The target is a ribosomal protein/NADH dehydrogenase domain-containing protein from the fungal family Mucoraceae.

Target sequence: MSAFKSQLKGLKELRLQFCQTSPSSSGLRDFVAKNYVDIKKVNPELPILVREASGVEARAFARFDKGIERKVSLNNASAQDIENALAQLVKSA

The binder is a nanobody, numbered sequentially along its chain, with this starting sequence: EVQLVESGGGLVQPGGSLTLSCAASGFDYNIDLMAWYRQAPGKKRELVAGITFIGNTNYADSVKGRFTISRDNAKNSVYLQMNSLRAEDTAVYYCAASDDIDAEDEDDYEYWGQGTLVTVSS

Predicted complex (target, then binder):
Amino acid sequence: MSAFKSQLKGLKELRLQFCQTSPSSSGLRDFVAKNYVDIKKVNPELPILVREASGVEARAFARFDKGIERKVSLNNASAQDIENALAQLVKSA
Amino acid sequence: EVQLVESGGGLVQPGGSLTLSCAASGFDYNIDLMAWYRQAPGKKRELVAGITFIGNTNYADSVKGRFTISRDNAKNSVYLQMNSLRAEDTAVYYCAASDDIDAEDEDDYEYWGQGTLVTVSS
Repeated sequence: MSAFKSQLKGLKELRLQFCQTSPSSSGLRDFVAKNYVDIKKVNPELPILVREASGVEARAFARFDKGIERKVSLNNASAQDIENALAQLVKSA
Repeated sequence: EVQLVESGGGLVQPGGSLTLSCAASGFDYNIDLMAWYRQAPGKKRELVAGITFIGNTNYADSVKGRFTISRDNAKNSVYLQMNSLRAEDTAVYYCAASDDIDAEDEDDYEYWGQGTLVTVSS
């Protein structure tokens, strides 16, 4: 299990947004399909919202205490890029 | 306090090279969008290059093939490698950053450095 999955402490909500079909979202689509269950196992109380919509860019949104929200672009991201970006989002609180 | 500090400017001959650096401090995280802008005397400030946290880049047409933007997320720093410099590259170069990944114009960038002067002259 990748250590990044236990590094999501401090988040109140994680939202993952991508297009159902676009090539620029394929990394995030594949990442979610492969890793969602394991992330939930390690973080059972973290709401993880997976939102598919036509034409949207691949993005992650993290919500923290006091209503603070940060976002990151994941267009054309590799799995490693996504892991690094999610870990960085947690640090931004 | 949030700060962007540029370095690496100087005098260089045409055809020469310089590397500009920008260190970001006052952030507990890496800002997603970082960019280099430049302003020549009497001209508007213009985008030179931009880079996202995951490494997606874009360049002004006038510098494509000659300049390379990169970042080191561990150091919270962004760099501009400038090769094949020309007199028209003479300008003050500014590091800029935005928490808004949708930033498109210079007015959308929240954070700016003080600038570093690059002079390309024989």

The site on the target spans strand residues Arg59 and Arg70 to Ser73, a loop from Leu74 to Ala77, and helical residues Asp81, Ala85, Gln88 and Leu89. All complexes here are computer models, and all binding outcomes are predicted from them rather than measured. Each candidate makes replacements in the working design, the best nanobody so far, and is compared with it.

The first candidate makes the replacement D32W in CDR1. The starting nanobody has no reliably modeled position on the target, so its Asp32 has no assignable contacts. The candidate is predicted to bind worse. Its placement is also uncertain, leaving the loss unexplained.

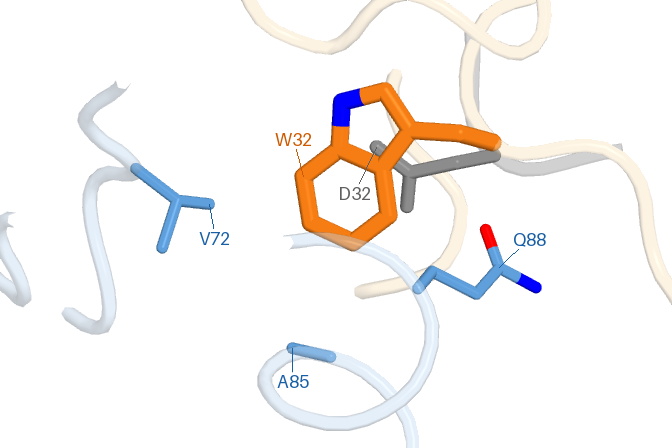
D32W near target Val72, Ala85 and Gln88, with the old binder overlaid on the new pose; close-ups show old side chains gray, new ones orange and target residues blue. Each close-up shows one of several predicted models, with close polar atoms joined by dashes; some don't hold up in repeat predictions, and the text doesn't count them.

Y29F and N30D remove a hydroxyl and add a negative charge in CDR1, again at positions without known partners. The result is a predicted loss. No dependable binding geometry emerges to explain it, and the starting sequence remains the working design.

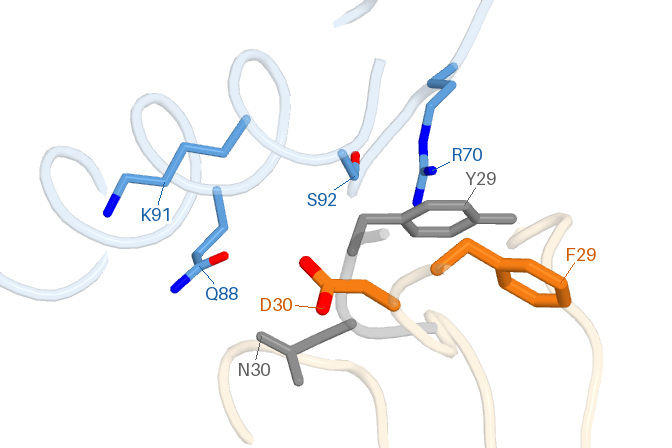
Y29F and N30D with target Arg70, Gln88, Lys91 and Ser92.

The next candidate combines F53Y and I54V in CDR2 with S98T in CDR3, where the original contacts are likewise unknown. It comes out ahead in the prediction and becomes the working design. The nanobody now has a defined position: Tyr53 rests against target Ala85 and Gln88, and Val54 against target Leu74, Ala77 and Asp81. Its Thr98 makes no consistent contact, so the CDR2 pair seems the likelier source of the gain, although no replacement is tested alone.

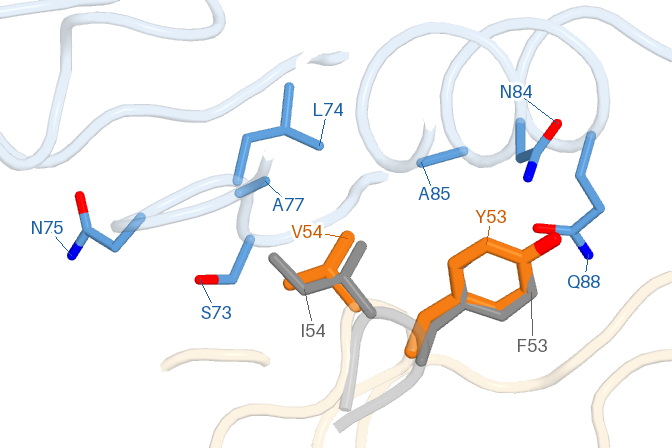
F53Y and I54V with target Leu74, Ala77, Ala85 and Gln88.

L33I and I101L each exchange a side chain for its isomer. Binder Leu33 has no steady partner, while Ile101 in CDR3 touches target Arg59, Lys71, Val72 and Ser73. The predicted gain is large, and both replacements carry forward. Ile33 still lacks a steady contact, and Leu101 keeps the same target partners except Ser73. Leucine may fit the strand surface better, including the hydrocarbon stems of arginine and lysine, but an indirect effect from position 33 is also possible.

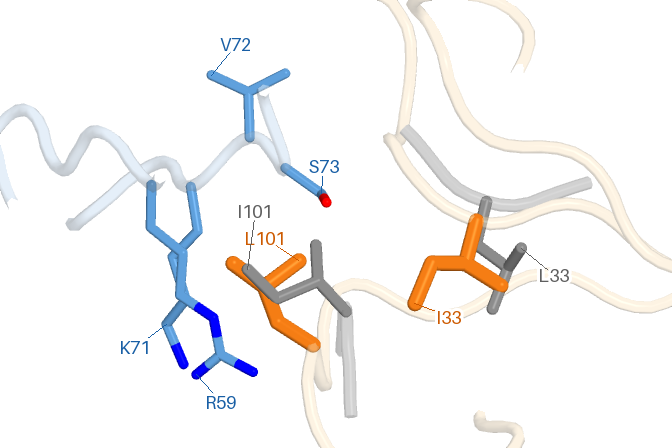
L33I and I101L with target Arg59, Lys71, Val72 and Ser73.

Y53L replaces the tyrosine that now lies against target Val72, Ala85 and Gln88. This candidate is predicted to bind far worse, and the model no longer places it reliably. As this is a single replacement, it suggests that hydrophobicity is insufficient here: the broad ring, its hydroxyl or both probably matter.

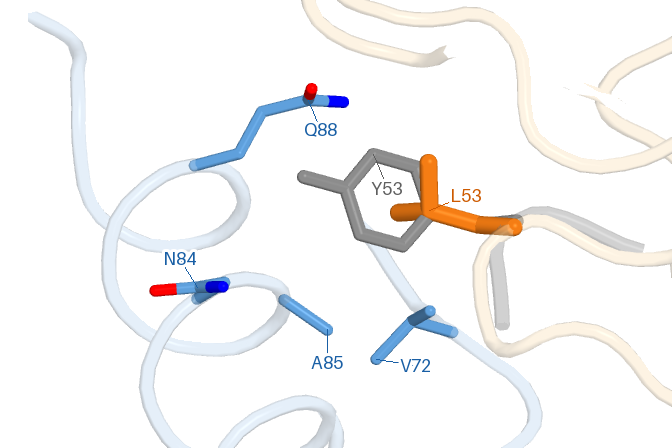
Y53L beside target Val72, Ala85 and Gln88.

Y29R and L101F alter a tyrosine touching target Arg70 and Gln88 and the leucine on target Arg59, Lys71 and Val72. The pair falls far behind in the prediction. Binder Phe101 additionally reaches target Phe61 and Ser73, binder Asp32 gains a hydrogen bond to target Ser73, and binder Asp100 forms a salt bridge with target Lys71. However, the new Arg29 lies against target Arg70. Repulsion between these positive charges, or an awkward fit of the larger ring, may outweigh the added contacts.

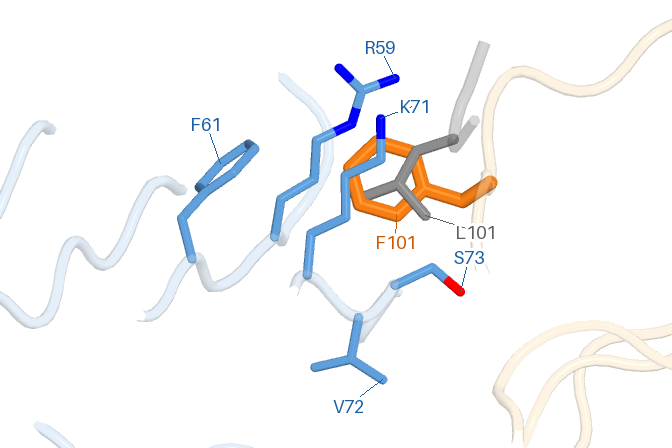
L101F among target Arg59, Phe61, Lys71, Val72 and Ser73.

Y29H changes the same tyrosine, while N56S shortens a CDR2 asparagine that hydrogen bonds to the backbone of target Asn75. A large predicted loss follows, with no trustworthy arrangement of the complex. Histidine offers less packing surface and serine may not reach that backbone, but their effects cannot be separated.

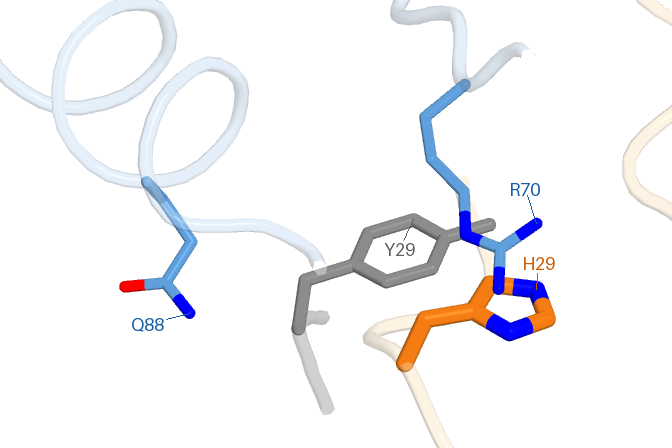
Y29H beside target Arg70 and Gln88.

N30I replaces a CDR1 asparagine whose contact is a backbone hydrogen bond to target Gln88. The candidate is predicted to bind better and becomes the working design. Its Ile30 nestles against target Val72, Gln88 and Leu89. Meanwhile, binder Tyr29 and Tyr53 lose their packing against target Gln88, and binder Val54 leaves target Asp81. Covering the target's nonpolar valine and leucine appears to be worth more than those contacts with polar residues.

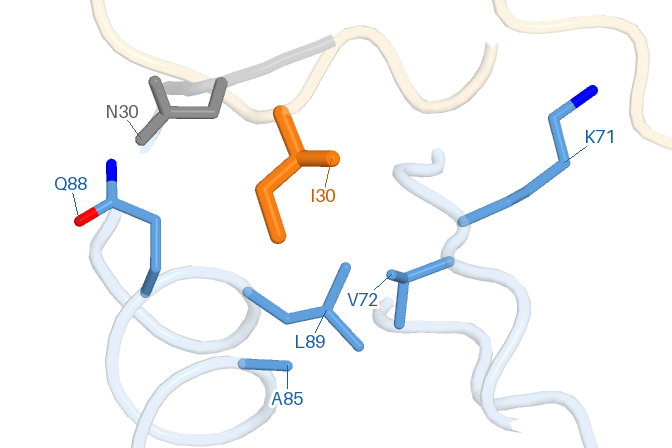
N30I with target Val72, Gln88 and Leu89.

Y29I, V54Y and L101D involve all three binding loops. The old residues touch, respectively, target Arg70; Leu74 and Ala77; and Arg59, Lys71 and Val72. Predicted binding is far worse, and the nanobody's position becomes uncertain. Tyrosine may crowd the target loop, and aspartate gives up leucine's nonpolar surface, though any of the three could be responsible.

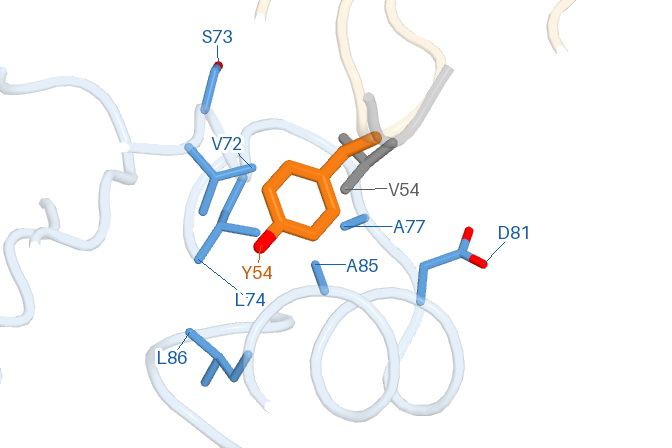
V54Y overlaid on the earlier design's pose, near target Leu74, Ala77 and Asp81.

Another candidate combines Y29L, Y53N and V54L. In the working design, Tyr29 meets target Arg70, Tyr53 covers target Val72 and Ala85, and Val54 touches target Leu74 and Ala77. The combination comes out far behind in the prediction, without a credible placement. Removing two aromatic rings is a plausible cause, consistent with Y53L.

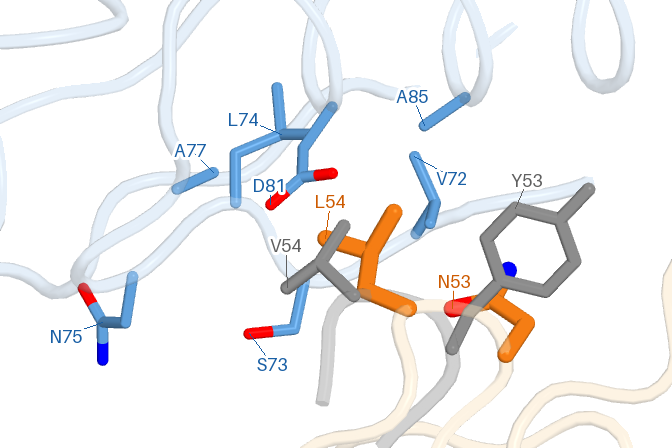
Y53N and V54L with target Val72, Leu74, Ala77 and Ala85.

L101E alone puts a negative charge where leucine lies against target Arg59, Lys71 and Val72. The predicted loss is large. The glutamate touches both positive residues and forms salt bridges with them, but loses contact with target Val72. A charged group must shed water to enter an interface, and these bridges probably fail to repay both that cost and the lost nonpolar packing.

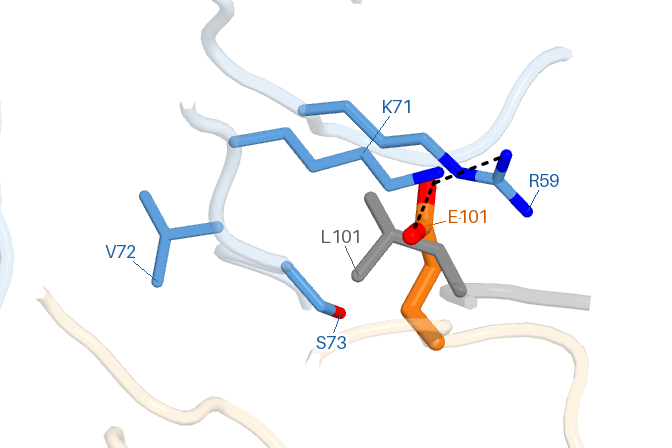
L101E beside target Arg59, Lys71 and Val72.

D32E lengthens an aspartate that sits against target Val72 and Ser73 and hydrogen bonds to the latter's backbone. It comes with N58D, at a position without a regular partner. Together they are predicted to bind far worse. Binder Glu32 keeps the target Ser73 contacts but loses Val72, and binder Asp58 remains unengaged. Elsewhere, binder Asp28 gains a backbone hydrogen bond to target Arg70, and binder Leu101 reaches target Phe61. The longer acid may fit less snugly, though N58D could contribute.

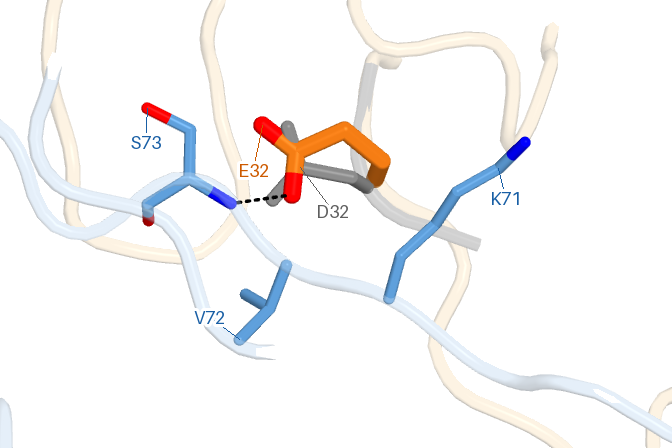
D32E beside target Lys71, Val72 and Ser73.

D28I and L101T replace an aspartate that only grazes target Gln88 and the leucine on target Arg59, Lys71 and Val72. This brings a large predicted loss. Binder Ile28 finds no steady partner, while Thr101 keeps leucine's partners and adds a backbone hydrogen bond to target Ser73. Binder Asp32 also gains a hydrogen bond to that serine, and binder Asp99 and Asp100 form salt bridges with target Arg70 and Lys71, respectively. These contacts do not explain the loss, although threonine may bury less nonpolar surface.

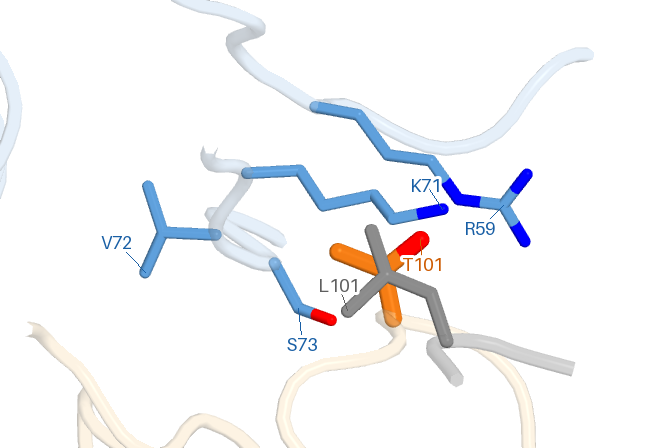
L101T with target Arg59, Lys71, Val72 and Ser73.

Y29Q, Y53D and V54T put more polar side chains at the positions touching, respectively, target Arg70; Val72 and Ala85; and Leu74 and Ala77. The candidate lands far behind in the prediction and cannot be positioned with confidence. The largely nonpolar surface under CDR2 probably offers these groups little in exchange for water.

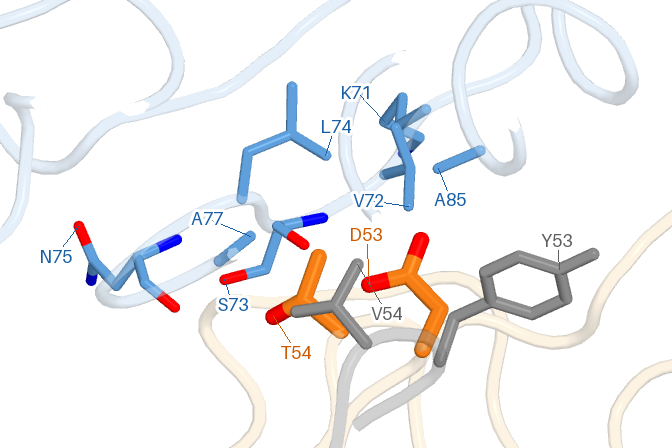
Y53D and V54T overlaid on the earlier design's pose, near target Val72, Leu74, Ala77 and Ala85.

D32E and N58D are next combined with D105E in CDR3. Of the old residues, only Asp32 steadily touches the target, at Val72 and Ser73. Binding is predicted to be far worse. Binder Glu32 again holds target Ser73 but loses Val72, binder Leu101 picks up target Phe61, and the other two new residues make no lasting contact. Suspicion again falls on glutamate's length, but D32E is never separated from N58D.

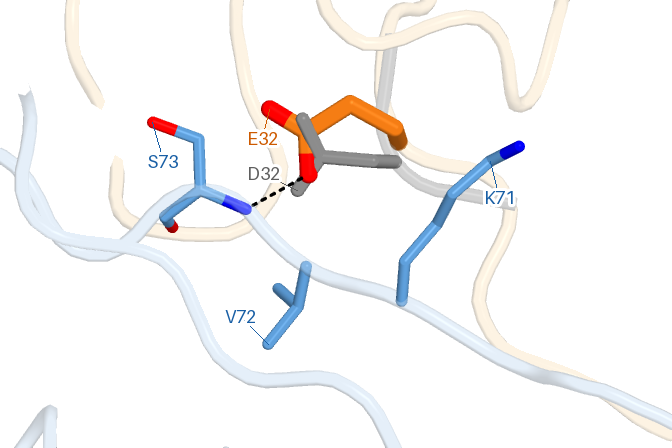
D32E with target Lys71, Val72 and Ser73.

Y29S and Y53Q replace one tyrosine lying on target Arg70 and another on target Val72 and Ala85. The outcome is a large predicted loss, with no well-defined complex. Smaller polar side chains presumably cannot reproduce the packing of the rings.

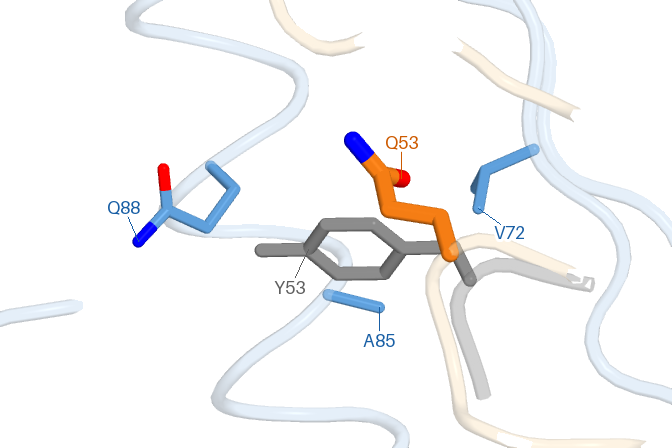
Y53Q near target Val72, Ala85 and Gln88.

D32N removes the charge, while keeping the size, of the aspartate on target Val72 and Ser73. This candidate comes out behind in the prediction. Its Asn32 touches target Val72 and hydrogen bonds to the backbones of target Lys71 and Ser73, but no longer packs against the serine. The negative charge may be useful near this positively charged stretch of the target.

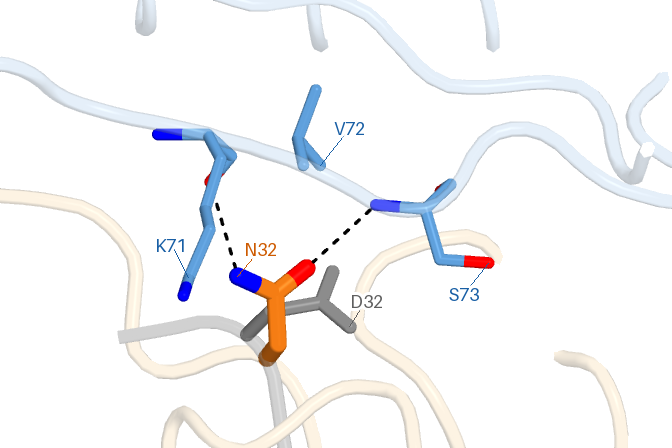
D32N beside target Lys71, Val72 and Ser73.

The best design overall is the working design established by N30I, which also carries L33I, F53Y, I54V, S98T and I101L. It is predicted to bind far better than the start, with a confidently modeled interface.

Final sequence: EVQLVESGGGLVQPGGSLTLSCAASGFDYIIDIMAWYRQAPGKKRELVAGITYVGNTNYADSVKGRFTISRDNAKNSVYLQMNSLRAEDTAVYYCAATDDLDAEDEDDYEYWGQGTLVTVSS

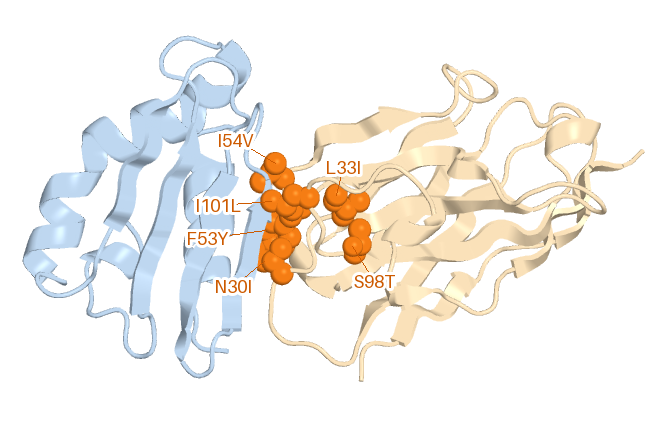
The final complex, with the target pale blue, the binder pale orange and side chains that differ from the start as orange spheres.

Against this target, the predictions favor nonpolar packing around its Val72. On the binder, that means isoleucine at 30 reaching target Leu89, tyrosine at 53 covering target Ala85, and a medium-sized aliphatic residue, leucine, at 101 against target Arg59 and Lys71. Single replacements support each choice. Compact Val54 on target Leu74 and Ala77 and aromatic Tyr29 on target Arg70 also appear worth keeping, though they are only ever changed alongside other residues.

Polar contacts complete the modeled interface. The binder's short, acidic Asp32 bonds to the backbone of target Ser73, its Asn56 bonds to the backbone of target Asn75, and its Asp102 forms a salt bridge with target Arg59. The predictions disfavor candidates that lose the ring at binder position 53, enlarge or neutralize 32, put a positive charge at 29, or make 101 polar, acidic or bulky, even when new hydrogen bonds or salt bridges appear.